The target was the DUF3168 domain-containing protein of Pannonibacter phragmitetus.

Target sequence: MAYRGRGEELPGAGGGGPGRAAALDPVPVRGGRGMTGEMALRDALIARLSTDADLTLILGAGHVHDGAPRSAAHPYLTLESITSRPLAGEPDEGMEHQVVLALYSRADSRDEAVKGVMAAAAALYGSSLSLNGWHLADLRAVETSSERLRDGRSWRAALRLRAVAGPED

Starting nanobody, with each chain numbered sequentially: QVQLVESGGGLVRTGGSLRLSCAASGSTFSILATKWYRQAPGLQREWIATIYSEVGPTYASSVEGRFTGSRENEETVYLYLNNLEPEDTAVYYCEVFFLGDSPAYWGQGTQVTVSS

Folding the sequences together gives this model.
């Protein structure tokens, strides 16, 4: 019996996507919809984080980036890196992704940056992410950190996530 | 098994106050955040506040200035509901997030009813 991750619950804890019709034999270089797991995860993360009410209150609207423009207004959150590797060495069996989200702040202390990455983690835990063409099996926050940057004016907080996903048929 | 219990709801007149509590037990992971939501009959769930483990809370604009969240200890947070109005009538839920644990955990809710 599992209390989590199943399609039962209070609002927002949904099952995976609907079943798919029978598909033609898959081409080895594509996932279920031709999108890589890294790209599907990037899209899902940005979409969810951009619409979270708590995080938006901290950042302001439009302050979540895949790559921050040079003139990005502070505070902002950026998807800094995704490192992806096959589970068991084979992409067709699934992928592990290590993600770093970073929040940049010019507040007087680390508090804004730390609060922002905590809000980001909570936003992702509390939702069922839909990865186009992939089934998300696990997503968790595994590490947070914060530091003052060398410019003496900025704070950076980082949130490291681990995701595990397999291709949908 | 992680267990969450919301309590402190009840019937109160307009302008009254209540203190809700969210108690979480049964985890070896550190609490990252506790979120409060409410759901009135026939409406969607509404986020209203987040209490973080080490930094100050955030509040939705609908409750800012009237509701105050605080942590009592590692397992329990409070949400103080002040100057209550009939539109605050709802079931109130907490949701708890642990660093290193995959899911969010939910309680079963506590009813708040504000009479005219």
């Amino acid at each position: 019996m599992a209390y989590r991750g199943r399609g039962e619950e209070l609002p927002g804890a949904g099952g995976g996507g609907p079943g798919r019709a029978a598909a033609l034999d898959p081409v080895p270089v594509r996932g279920g919809r031709g999108m890589t797991g890294e790209m599907a995860l990037r899209d899902a993360l940005i979409a969810r984080l951009s619409t979270d009410a708590d995080l938006t209150l901290i950042l302001g609207a439009g302050h979540v980036h895949d790559g921050a423009p040079r003139s990005a207004a502070h505070p902002y959150l950026t998807l800094e890196s995704i490192t992806s590797r096959p589970l068991a060495g084979e992409p067709d069996e699934g992928m592990e992704h290590q993600v770093v989200l970073a929040l940049y702040s010019r507040a007087d202390s680390r508090d804004e940056a730390v609060k922002g990455v905590m809000a980001a983690a909570a936003a992702l835990y509390g939702s069922s992410l839909s990865l186009n063409g992939w089934h998300l099996a696990d997503l968790r926050a595994v590490e947070t950190s914060s530091e003052r940057l060398r410019d003496g004016r900025s704070w950076r907080a980082a949130l490291r996530l681990r995701a595990v996903a397999g291709p949908e048929d | 098994q992680v267990q969450l219990v919301e309590s402190g709801g009840g019937l109160v007149r307009t302008g009254g106050s209540l203190r809700l509590s969210c108690a979480a037990s049964g985890s070896t992971f550190s609490i990252l955040a506790t979120k409060w939501y409410r759901q009135a009959p026939g409406l969607q769930r509404e986020w209203i506040a987040t209490i973080y483990s080490e930094v100050g809370p955030t509040y939705a604009s609908s409750v800012e200035g009237r509701f105050t969240g605080s942590r009592e200890n590692e397992e329990t947070v409070y949400l103080y509901l002040n100057n209550l109005e009939p539109e605050d009538t709802a079931v109130y839920y907490c949701e708890v997030f642990f660093l290193g644990d995959s899911p969010a955990y939910w309680g079963q809710g506590t009813q708040v009813t504000v009479s005219s």

All structures and outcomes described here were computed, and none was measured by experiment.

The first change, F to Y at position 98 in CDR3, was predicted to strengthen the interaction. The backbone of F98 had hydrogen-bonded to target Y125, whereas Y98 made no lasting contact. Nearby, binder S102 gained a hydrogen bond to the backbone of target L139, so the benefit may have been indirect. This variant became the parent, the design on which further changes were made.

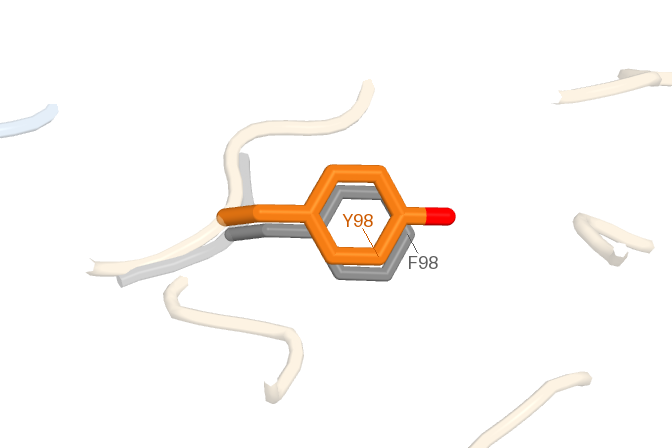
F to Y at position 98, with no target residue near enough to draw; close-ups show the old side chain in gray, the new in orange and target residues in blue. Dashes in these pictures mark polar contacts in a single prediction; the text counts only contacts that most of the models share.

With S to I at position 102 in CDR3, the modelled hold on the target was looser than the parent's. Serine had hydrogen-bonded to D138 and the L139 backbone on a target strand. Isoleucine, lacking a hydroxyl, kept only the packing against R140 and apparently offered nothing in exchange. S102 stayed.

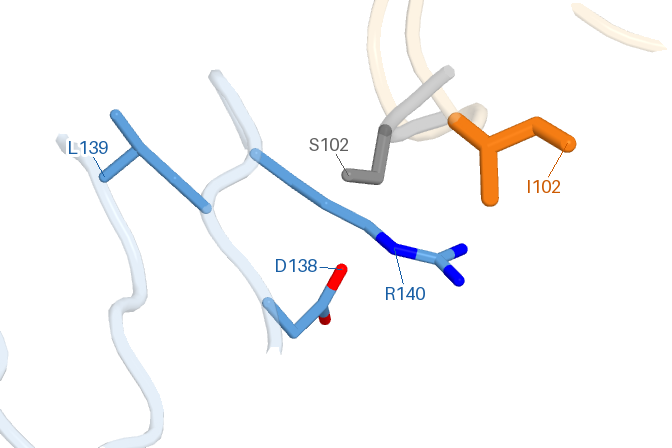
S to I at position 102, with target D138, L139 and R140.

Against the parent, A to L at position 33 in CDR1 likely lost on binding. Leucine reached the helical target residues M118 and A122, which alanine had not. However, binder K35 and V55 lost packing, and binder T58 lost its hydrogen bond to target D54. The extra bulk may have unsettled its neighbors, and it was dropped.

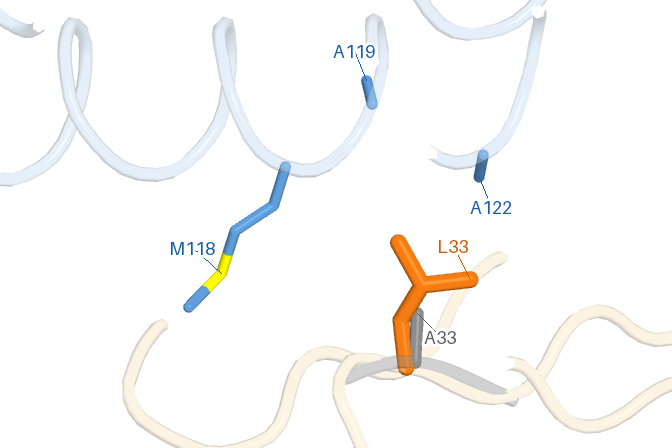
A to L at position 33, with the old binder laid onto the new pose beside target M118, A119 and A122.

Changing E to V at position 95 in CDR3 made no appreciable difference to predicted complex formation. Neither residue touched the target consistently, which probably explained why the charge was dispensable. The parent was kept.

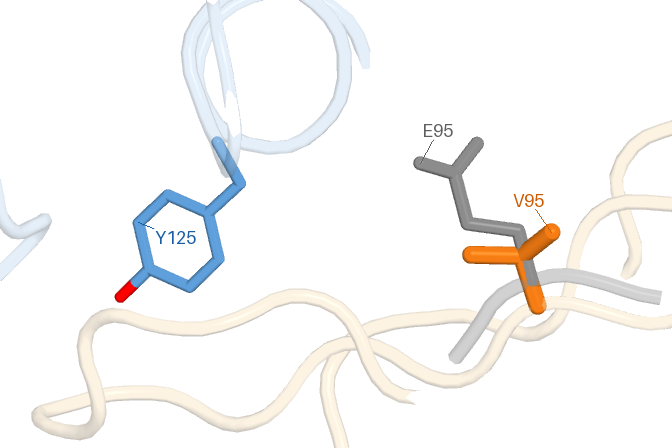
E to V at position 95, with target Y125.

The variant with V to I at position 55 in CDR2 was predicted to bind far worse than the parent. Both residues packed against target V114 and K115. Elsewhere, binder Y98 gained a backbone hydrogen bond to target Y125, while S102 lost its bond to target L139. These shifts did not explain so large a penalty. Valine remained.

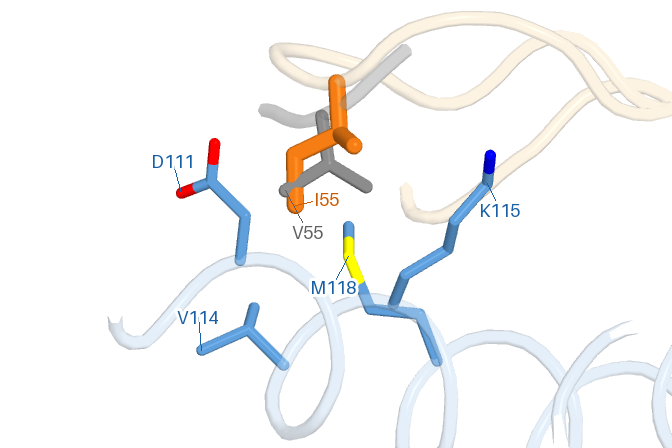
V to I at position 55, with target D111, V114, K115 and M118.

Replacing G with N at position 56 in CDR2 left the computed interaction about as strong as before. The hydrogen bond to target K115 came from the backbone, so asparagine could supply it too. Binder V55 lost contact with target V114, and Y98 and S102 shifted as in the preceding variant. The change was not adopted.

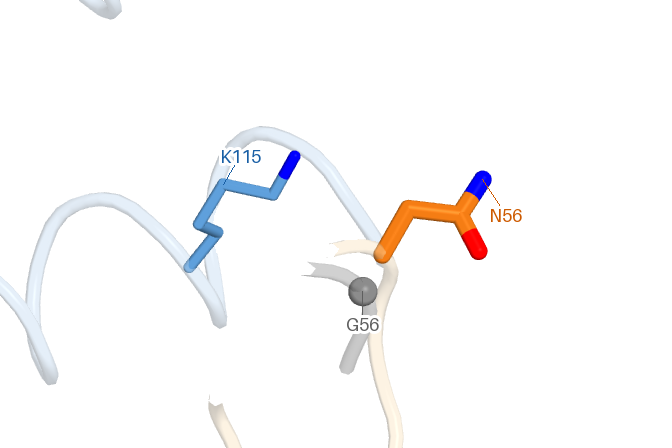
G to N at position 56, with target K115.

With Y to Q at position 52 in CDR2, the predicted hold was far looser. Tyrosine had hydrogen-bonded to target D54 while packing against K115, M118 and A119 on a helix. With glutamine, the complex could not be modelled reliably, suggesting that a polar group alone could not replace the ring. Y52 was retained.

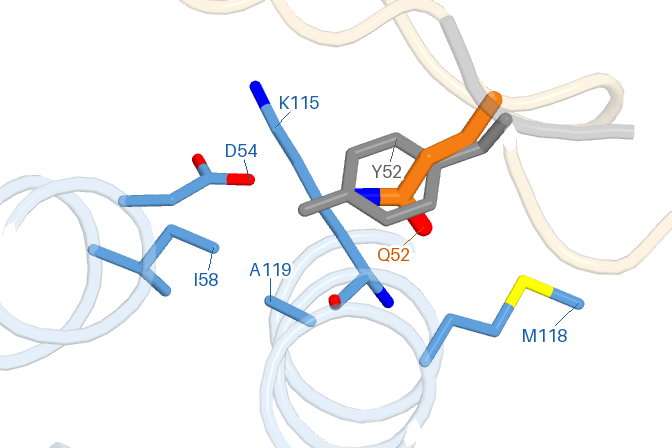
Y to Q at position 52, with target D54, I58, K115, M118 and A119.

F to L at position 97 in CDR3 likely tied with the parent on binding. Leucine preserved the packing on target A122 and Y125, so aromaticity seemed unnecessary here. Binder T58 gained a hydrogen bond to target K115, while K35 and S102 lost some contacts. The parent stood.

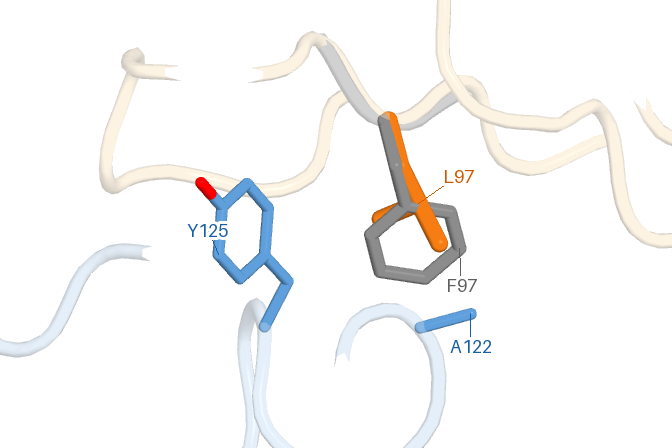
F to L at position 97, with the old binder laid onto the new pose beside target A122 and Y125.

Changing Y to R at position 52 brought a large predicted loss in complex formation, and no dependable pose emerged. Arginine could in principle pair with target D54, but a flexible cation was probably a poor substitute for a ring lying against M118 and the likewise positive K115. It was discarded.

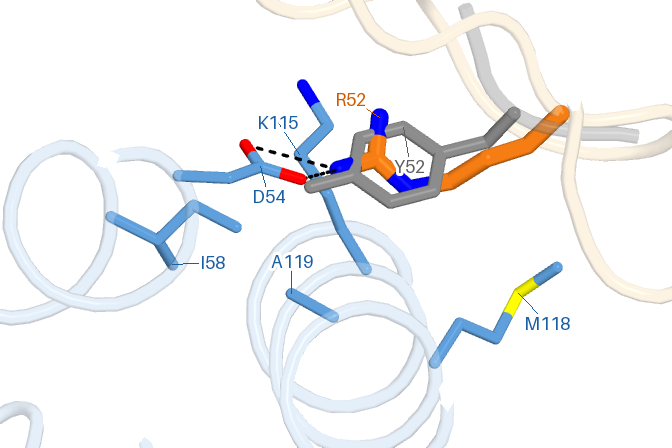
Y to R at position 52, with target D54, I58, K115, M118 and A119.

A variant combining L to G at position 32, Y to S at position 52 and S to A at position 102 was expected to bind far worse than the parent. Its placement on the target was uncertain. It removed the CDR1 leucine that had packed on target M118 and A121, the tyrosine ring, and the hydroxyl that had bonded to the target strand. No single change could be blamed, and none was kept.

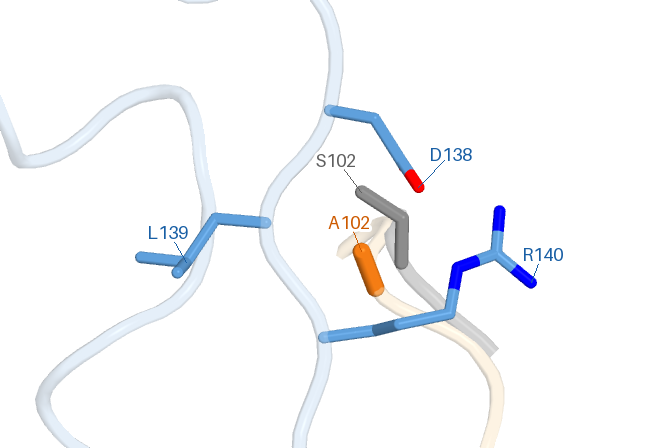
S to A at position 102, with the variant laid onto the parent's pose beside target D138, L139 and R140.

Together, Y to W at position 52, D to N at position 101 and S to R at position 102 greatly weakened the predicted interaction, leaving no trustworthy pose. Binder D101 had only grazed target R140. Tryptophan lacked the tyrosine hydroxyl, and arginine put a positive charge where serine had touched R140. Either might have contributed, and the set was dropped.

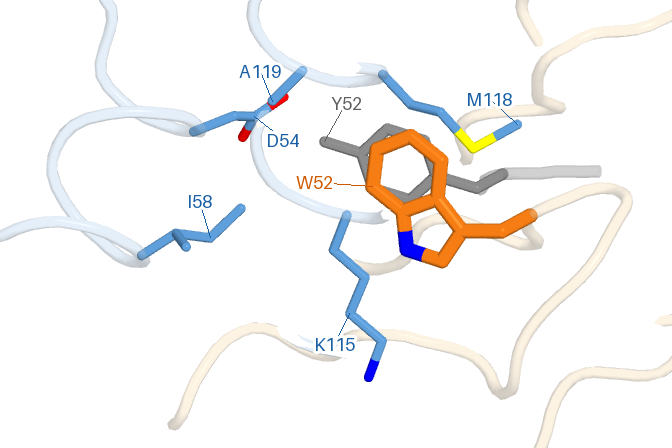
Y to W at position 52, with target D54, I58, K115, M118 and A119.

With L to W at position 99 in CDR3, the modelled hold was firmer. Leucine had packed only on target A141, whereas tryptophan spanned from helical M118 to A141 and T144 on the strand. Binder L32 also gained contact with target A122 as K35 lost it. The broad ring apparently outweighed the loss of hydrogen bonds from binder G100 and S102 to the strand's backbone. This variant became the parent.

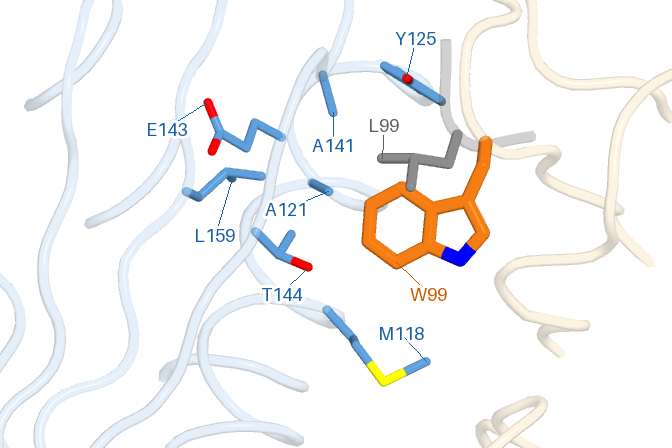
L to W at position 99, with target M118, A121, Y125, A141, E143, T144 and L159.

K to F at position 35 in CDR1 likely lost heavily on binding. Lysine had formed a salt bridge with D52 in a target loop, despite the nearby positive charge of target R48. Phenylalanine could not make that pairing, a plausible reason why no reliable pose was found. K35 stayed.

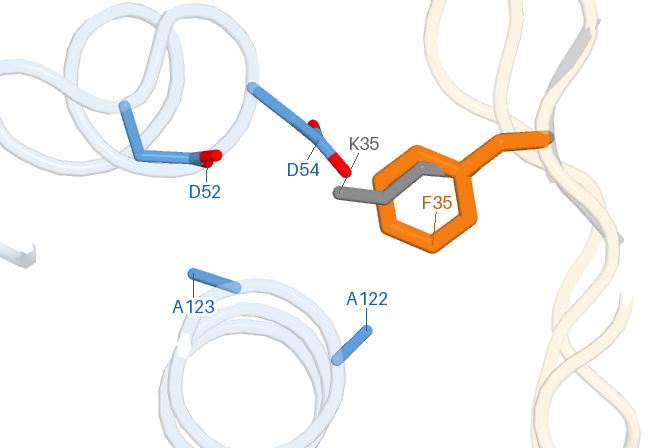
K to F at position 35, with the variant laid onto the parent's pose beside target D52, D54, A122 and A123.

Changing F to S at position 29 in CDR1 had essentially no predicted effect on complex formation. Neither side chain engaged the target steadily, and the parent was unchanged.

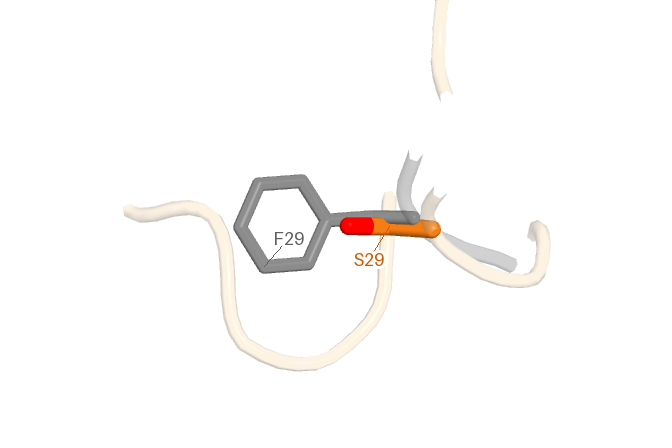
F to S at position 29, with no target residue near enough to draw.

The variant with F to S at position 29, T to S at position 58 and S to Y at position 102 was predicted to bind better than the parent. In CDR2, S58 gave up threonine's packing on target D54 and L57, kept the hydrogen bond to D54 and added one to K115. Y102 traded contacts with target D138 and R140 for packing on Y125 and L139, which isoleucine had not achieved. Binder E54 and V55 also reached target M118, and W99 reached A121. Since S29 alone had been neutral, the gain probably arose at position 58, 102 or both. All three changes were carried forward.

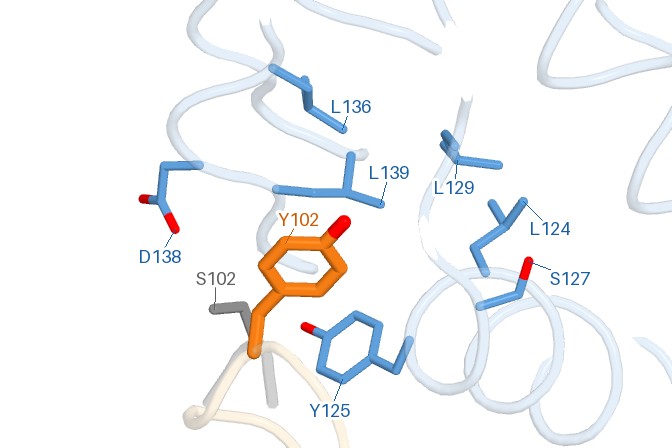
S to Y at position 102, with target L124, Y125, S127, L129, L136, D138 and L139.

Combining V to I at position 55, S to I at position 58 and D to S at position 101 sharply weakened the computed interaction. I55 kept valine's contacts, and S101, like the aspartate, only brushed target Y125. I58 packed against target D54 and K115 instead of hydrogen-bonding to them, and binder K35 switched its salt bridge from target D52 to D54. Covering charged groups with hydrocarbon may have been costly, but I55 alone had already fared far worse in an earlier parent. The set was rejected.

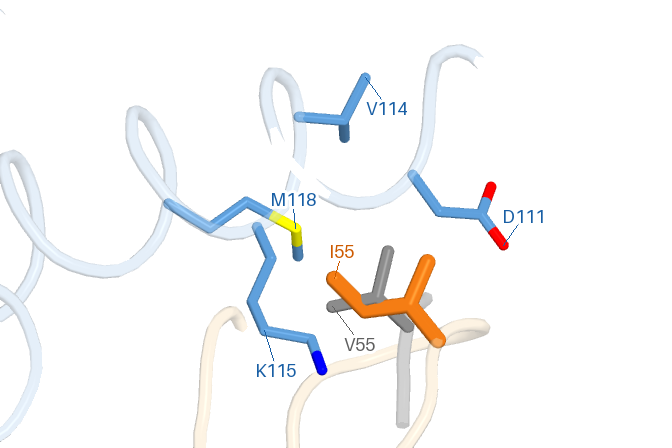
V to I at position 55, with target D111, V114, K115 and M118.

The best design therefore carried S29, S58, Y98, W99 and Y102. Its interface was modelled with confidence, and it was predicted to bind far better than the starting nanobody.

Final sequence: QVQLVESGGGLVRTGGSLRLSCAASGSTSSILATKWYRQAPGLQREWIATIYSEVGPSYASSVEGRFTGSRENEETVYLYLNNLEPEDTAVYYCEVFYWGDYPAYWGQGTQVTVSS

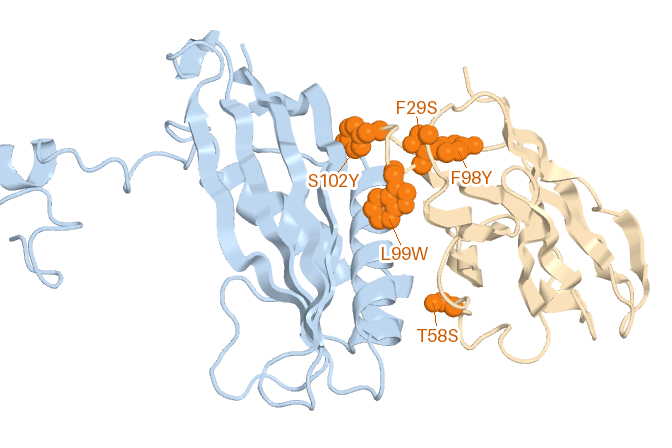
The final complex, with the target in pale blue, the binder in pale orange and side chains differing from the start as orange spheres.

Overall, the predictions favored a binder that paired polar anchors with broad packing. Binder K35 supplied a positive charge for target D52, while the hydroxyl-bearing T50, Y52 and S58 hydrogen-bonded to target D54, with framework W47 packed alongside. Binder L32, Y52 and V55 covered the helix around target M118, and a large aromatic at position 99 bridged that helix and the neighboring strand. Position 97 accepted either hydrophobic residue tried. Tyrosine was preferred at position 98 and, with its accompanying changes, suited position 102, while positions 29, 56 and 95 tolerated the substitutions tested. The predictions argued against replacing Y52 or K35, adding bulk at positions 33 or 55, and giving up the hydrogen bonds at position 102 without new packing in return.